Interviewer: A lone aspartate stands out in an otherwise uncharged stretch of loop on our target, a cohesin domain-containing protein. The binder is a nanobody of 113 residues, and numbering is sequential along each chain.

The target sequence is MRPVRVTVTGVDVSAPIPIDQYLNPTNVGLGVDILTGTATYTVEHTFDDVFDENFNPATATWFPHPTLQGQVADADGNYAFPPTAVRLNVTVSSGGDVRLNLIQAGAID

The starting nanobody is QVQLQESGGGLVQPGGSLRLSCAASGTIIELYPMGWYRQAPGKERELVASIGYTGRTNYAESVEGRFTISRDNVKNTLYLQMNSLKPEDTAMYYCRDLNDDSWGQGTQVTVSS

What surrounds that aspartate?

Designer: It is D12, in a loop running from V11 to P16. The site also includes strand residues R5 through T9, D97 and R99, and P57 from another loop. All the structures and binding outcomes we discuss come from computation, with none measured. Each variant is compared with the parent sequence, meaning the best design so far.

Interviewer: Start in the nanobody's CDR1, with Y to E at position 32. What happens?

Designer: Y32 only grazes the target's R5 and V6, yet the mutation gives a predicted loss. E32 finds no stable partner. Binder S50 and L98 gain hydrogen bonds, but L31 and Y53 lose contacts with the target loop, and binder R96 comes near the like-charged target R99. The tyrosine may help position its neighbors.

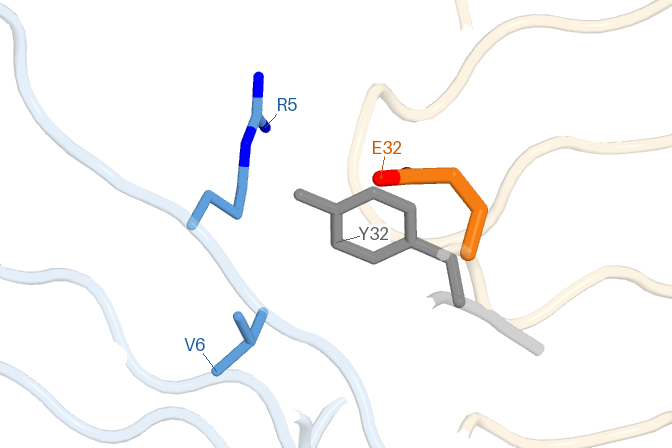
Y to E at position 32 beside target R5 and V6, with the old side chain gray, the new one orange and target residues blue. Throughout, dashed lines are the polar contacts of just the one model drawn; a bond that most other predictions lack is treated as absent in the text.

Interviewer: What about P to E at position 33 together with Y to W at position 53?

Designer: P33 rests against target T7 and T9. Y53, in CDR2, lies along V13, S14, A15 and P16, and its backbone hydrogen-bonds to D12. The predicted loss is large, and no reliable complex emerges. A charge against the strand or a bulkier ring against the loop could be responsible, but the pair cannot tell us which.

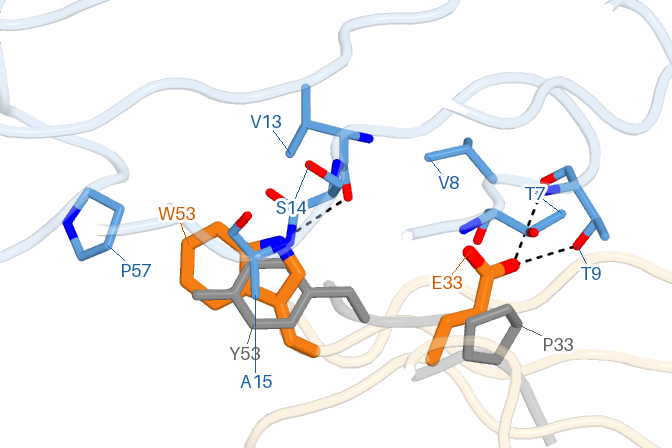
P to E at position 33 and Y to W at position 53, with target T7 to T9 and V13 to A15.

Interviewer: And a single mutation there, Y to H at position 53?

Designer: That replaces the ring covering target V13 through P16, and it is strongly disfavored by the calculation. The binder's placement becomes uncertain. Histidine is aromatic, but probably too small and polar to cover the same surface.

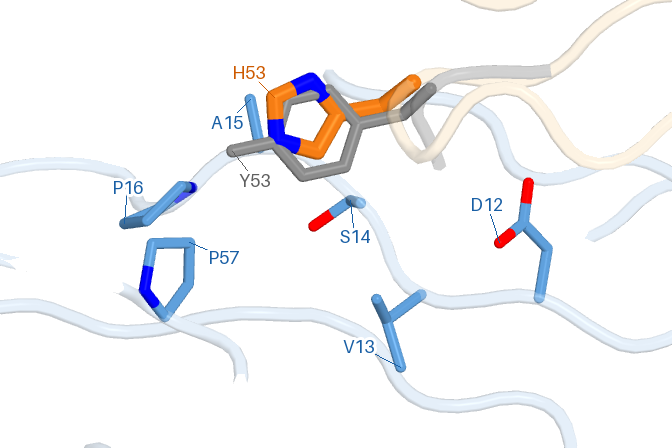
Y to H at position 53, with target D12 through P16 and P57.

Interviewer: How does Y to D at position 53 fare?

Designer: The same tyrosine contacts are at stake, and predicted binding is sharply reduced, with no dependable docking. Aspartate offers little nonpolar surface and could repel the target's D12.

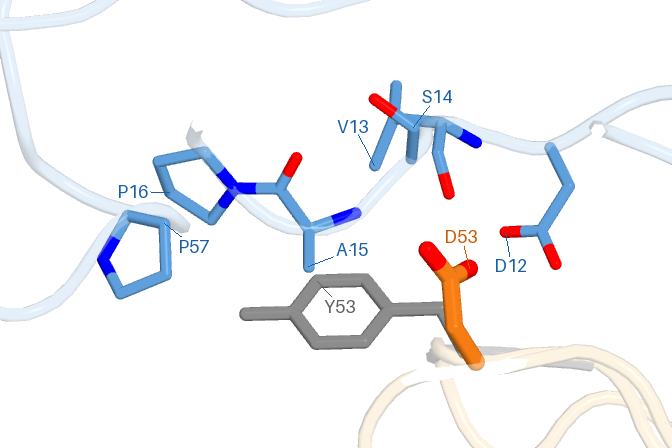
Y to D at position 53, laid onto the parent's pose, with target D12 through P16 and P57.

Interviewer: Glutamate reaches further. What does Y to E at position 53 do?

Designer: Giving up the ring along the target loop again brings a large predicted loss. No binding mode is well defined, so an extra methylene apparently cannot substitute for a broad, flat side chain.

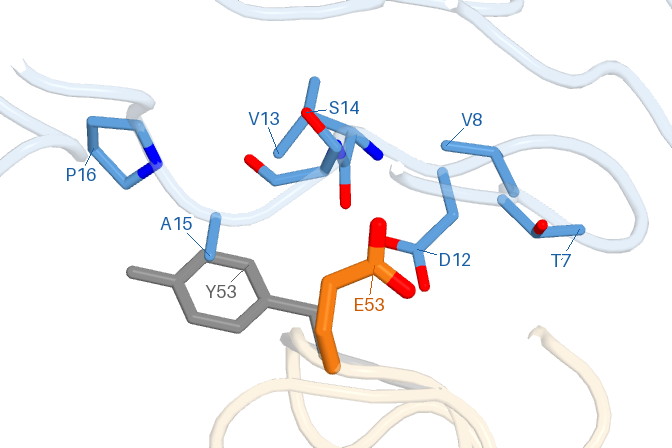
Y to E at position 53, laid onto the parent's pose, with target T7, V8 and D12 through P16.

Interviewer: Nearby in CDR2, what about R to F at position 56?

Designer: R56 leans on target V11 and hydrogen-bonds to its backbone. Predicted binding is essentially unchanged, so the parent sequence stays. F56 still touches V11 but cannot make that bond. New backbone hydrogen bonds join binder T54 to target D12 and binder L98 to target R99, while Y53 slips off P16 and L98 off T9. These changes may cancel out.

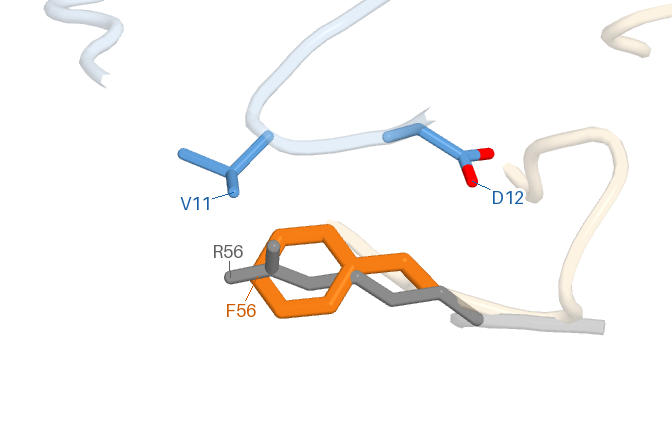
R to F at position 56, with target V11 and D12.

Interviewer: Turning to CDR3, what comes of N to R at position 99?

Designer: The binder's N99 hydrogen-bonds to the backbone of target R5 and T7 and to the T7 side chain, while nestling against V6 and T7. The predicted effect is strongly negative, leaving no trustworthy pose. Arginine is probably too long for those close bonds, and it brings positive charge toward R5.

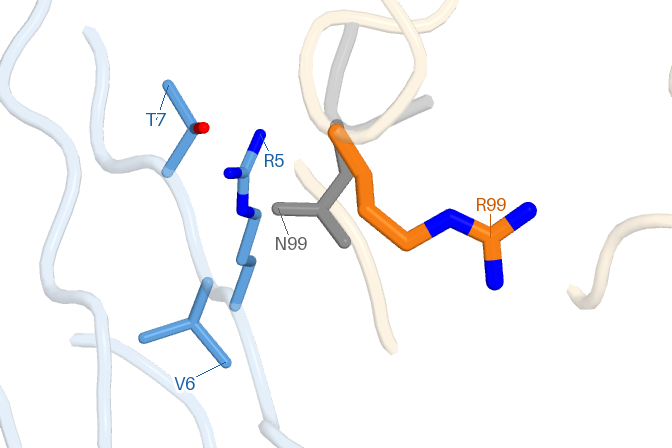
N to R at position 99, with target R5, V6 and T7.

Interviewer: Back in CDR2, how about Y to N at position 53?

Designer: This removes the ring from target V13 through P16 without adding a charge. The result is a large predicted loss, with the complex unresolved. Charge repulsion alone therefore cannot explain this position, and missing packing looks the likelier common cause.

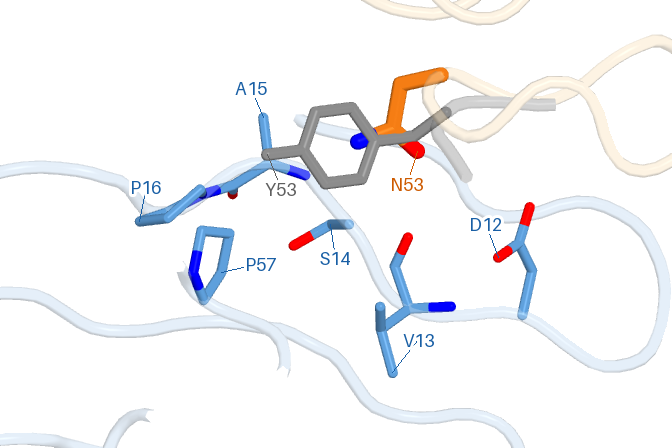
Y to N at position 53, with target D12 through P16 and P57.

Interviewer: What happens with R to S at position 56?

Designer: The parent's arginine both touches target V11 and bonds to its backbone. Serine gives a predicted gain, and this variant becomes the parent sequence. S56 keeps the hydrogen bond without the packing, and the T54 and L98 backbone bonds seen with phenylalanine appear again. A small hydroxyl side chain may let the binder settle without displacing Y53.

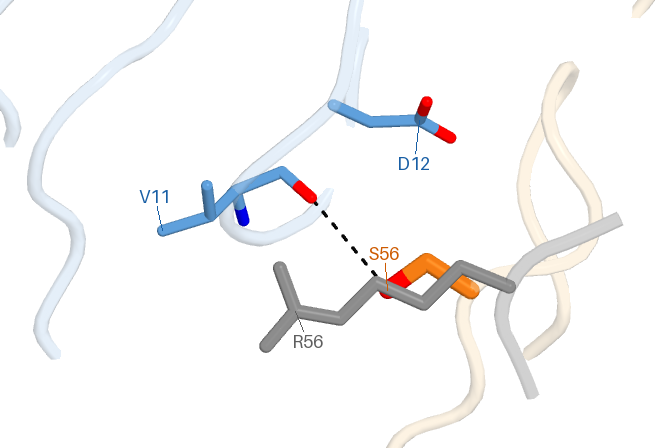
R to S at position 56, with target V11 and D12.

Interviewer: With S56 in place, what does N to Q at position 99 do?

Designer: Asparagine ties the binder to target R5, V6 and T7, and lengthening it reduces predicted binding. Q99 retains only a hydrogen bond to the R5 backbone. Binder P33 also leaves T9, and target R99 loses its bond to L98 and its salt bridge with binder D101. The amide is the same, so reach seems to matter.

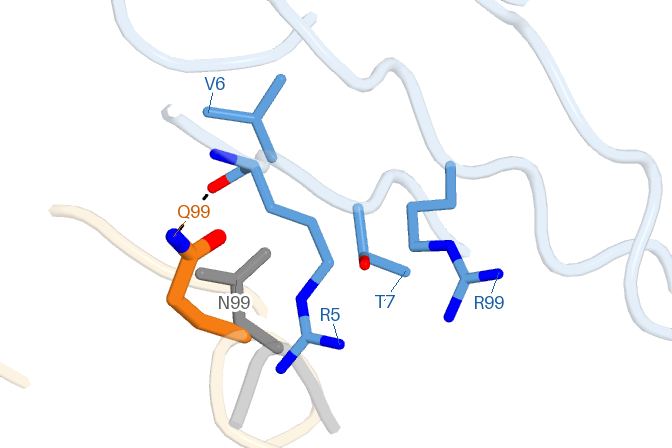
N to Q at position 99, with target R5, V6, T7 and R99.

Interviewer: And its neighbor, D to W at position 100?

Designer: D100 has no lasting contact with the target. The predicted effect is positive, and the mutation is carried forward. W100 lies against target R5. An indole ring suits arginine's long chain and flat, charged tip, so the added contact plausibly explains the gain.

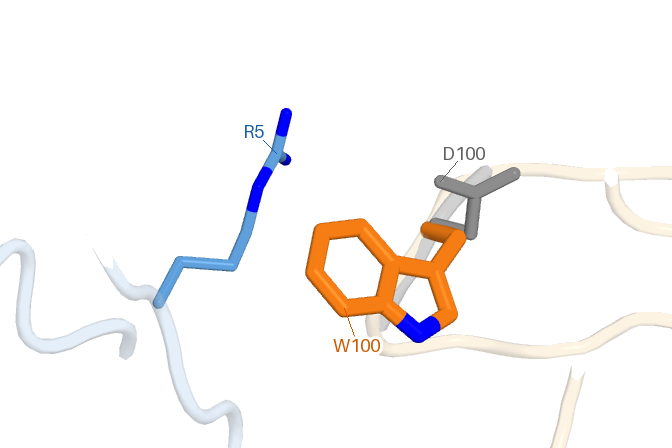
D to W at position 100, with target R5.

Interviewer: Suppose we combine Y to P at position 53 with W to E at position 100?

Designer: That takes one ring off the target loop and another off R5. The calculation strongly disfavors the pair and settles on no convincing arrangement. Proline also constrains the backbone where it bonds to D12. Glutamate might in principle pair with R5, but its own effect is hidden here.

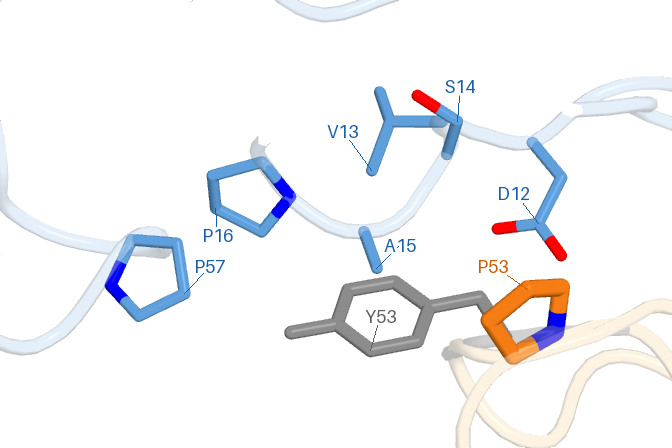
Y to P at position 53, laid onto the parent's pose, with target D12 through P16 and P57.

Interviewer: How does P to A at position 33 compare with the parent sequence?

Designer: Proline sits against target T7 and T9, and alanine brings a predicted loss. A33 reaches only T9. Binder N99 also loses its packing on T7 and a backbone hydrogen bond to target R99. Proline's compact, rigid ring probably fills this space and steadies the contacts around it.

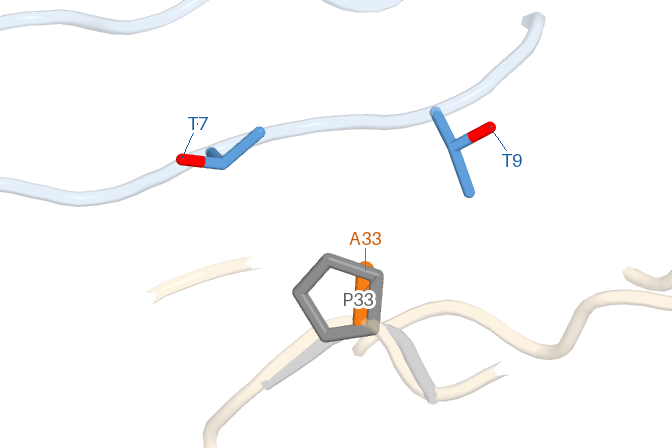
P to A at position 33, with target T7 and T9.

Interviewer: What about I to V at position 29?

Designer: I29, in CDR1, makes no consistent target contact, yet predicted binding is greatly reduced. V29 makes none either, while P33 loses target T9 and binder N99 loses its backbone bond to target R99. Direct contacts don't explain the size of the effect. Isoleucine may support the shape of CDR1.

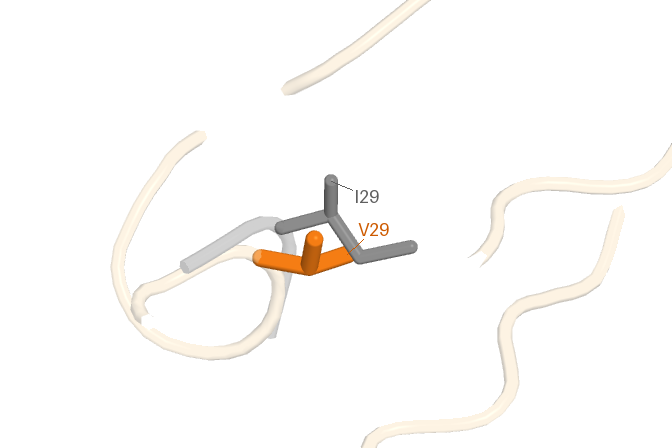
I to V at position 29, with no target residue near enough to be drawn.

Interviewer: What does a positive charge do, with Y to R at position 53?

Designer: Tyrosine still covers target V13 through P16 and bonds to D12 through its backbone. Replacing it produces a large predicted loss and no credible docked structure. Although arginine could attract D12, that evidently does not make up for the ring's packing.

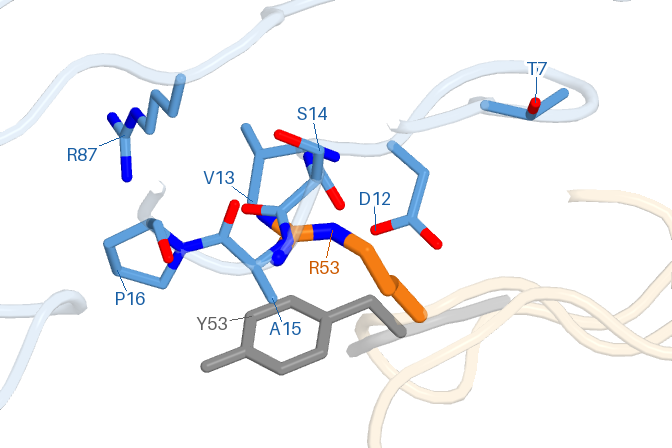
Y to R at position 53, laid onto the parent's pose, with target T7, D12 through P16 and R87.

Interviewer: Take N to D at position 58 along with L to Y at position 98. What follows?

Designer: N58 only brushes target T9 and G10, and L98 in this parent offers just its backbone bond to target R99. The pair is favored by the calculation and becomes the parent sequence. D58 has no persistent contact, while Y98 keeps the backbone bond and presses against T9 and D97. The larger ring may fill space across the strands, but neither mutation appears alone, so the credit cannot be assigned.

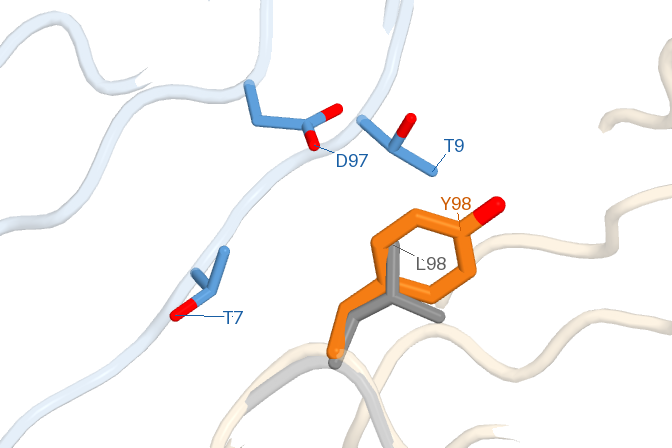
L to Y at position 98, with target T7, T9 and D97.

Interviewer: And P to R at position 33 with R to K at position 96?

Designer: P33 now contacts target T7, V8 and T9, and binder R96 forms a salt bridge with target D97. Predicted binding is heavily reduced, with no reliable placement. Arginine may crowd the space that proline fills, and lysine may bridge to D97 less well. Their effects cannot be separated.

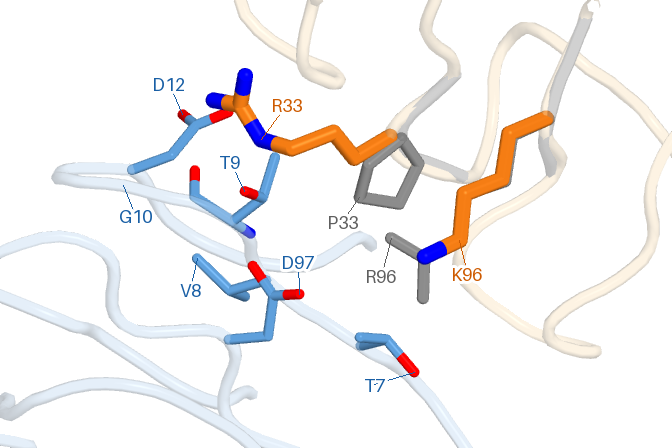
P to R at position 33 and R to K at position 96, laid onto the parent's pose, with target T7 to G10, D12 and D97.

Interviewer: Which design comes out best overall?

Designer: The one carrying S56, D58, Y98 and W100. It shows a large predicted gain over the start, and its interface is modelled with confidence.

Its sequence is QVQLQESGGGLVQPGGSLRLSCAASGTIIELYPMGWYRQAPGKERELVASIGYTGSTDYAESVEGRFTISRDNVKNTLYLQMNSLKPEDTAMYYCRDYNWDSWGQGTQVTVSS

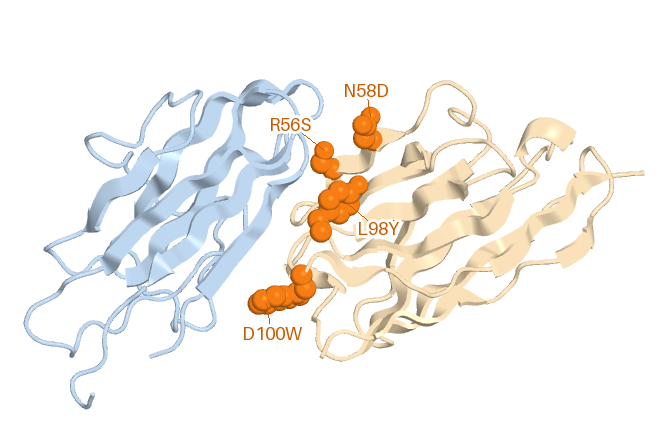
The whole final complex, with the target pale blue, the binder pale orange and side chains that differ from the start as orange spheres.

Interviewer: So what does this target want from a binder?

Designer: The predictions favor holding both its loop and its strands. At the loop, they favor binder Y53 spread over V13 through P16, with Y53 and T54 bonding to D12 and L31 against A15. Small, polar serine is preferred at position 56, although its bond to V11 is not evident in the final model.

Along the strands, they favor compact P33 against T7 through T9 and the short amide of N99 bonding to R5 and T7. Aromatic rings fit on either side of that asparagine: W100 on R5 and, as part of a pair with D58, Y98 on T9 and D97. Charges are matched in the final model, with binder R96 meeting target D97 and binder D101 meeting target R5 and R99.

The predictions argue against smaller polar or charged replacements for Y53, longer side chains at binder position 99, and replacing P33. They also favor keeping I29 and Y32, which seem to matter despite hardly touching the target.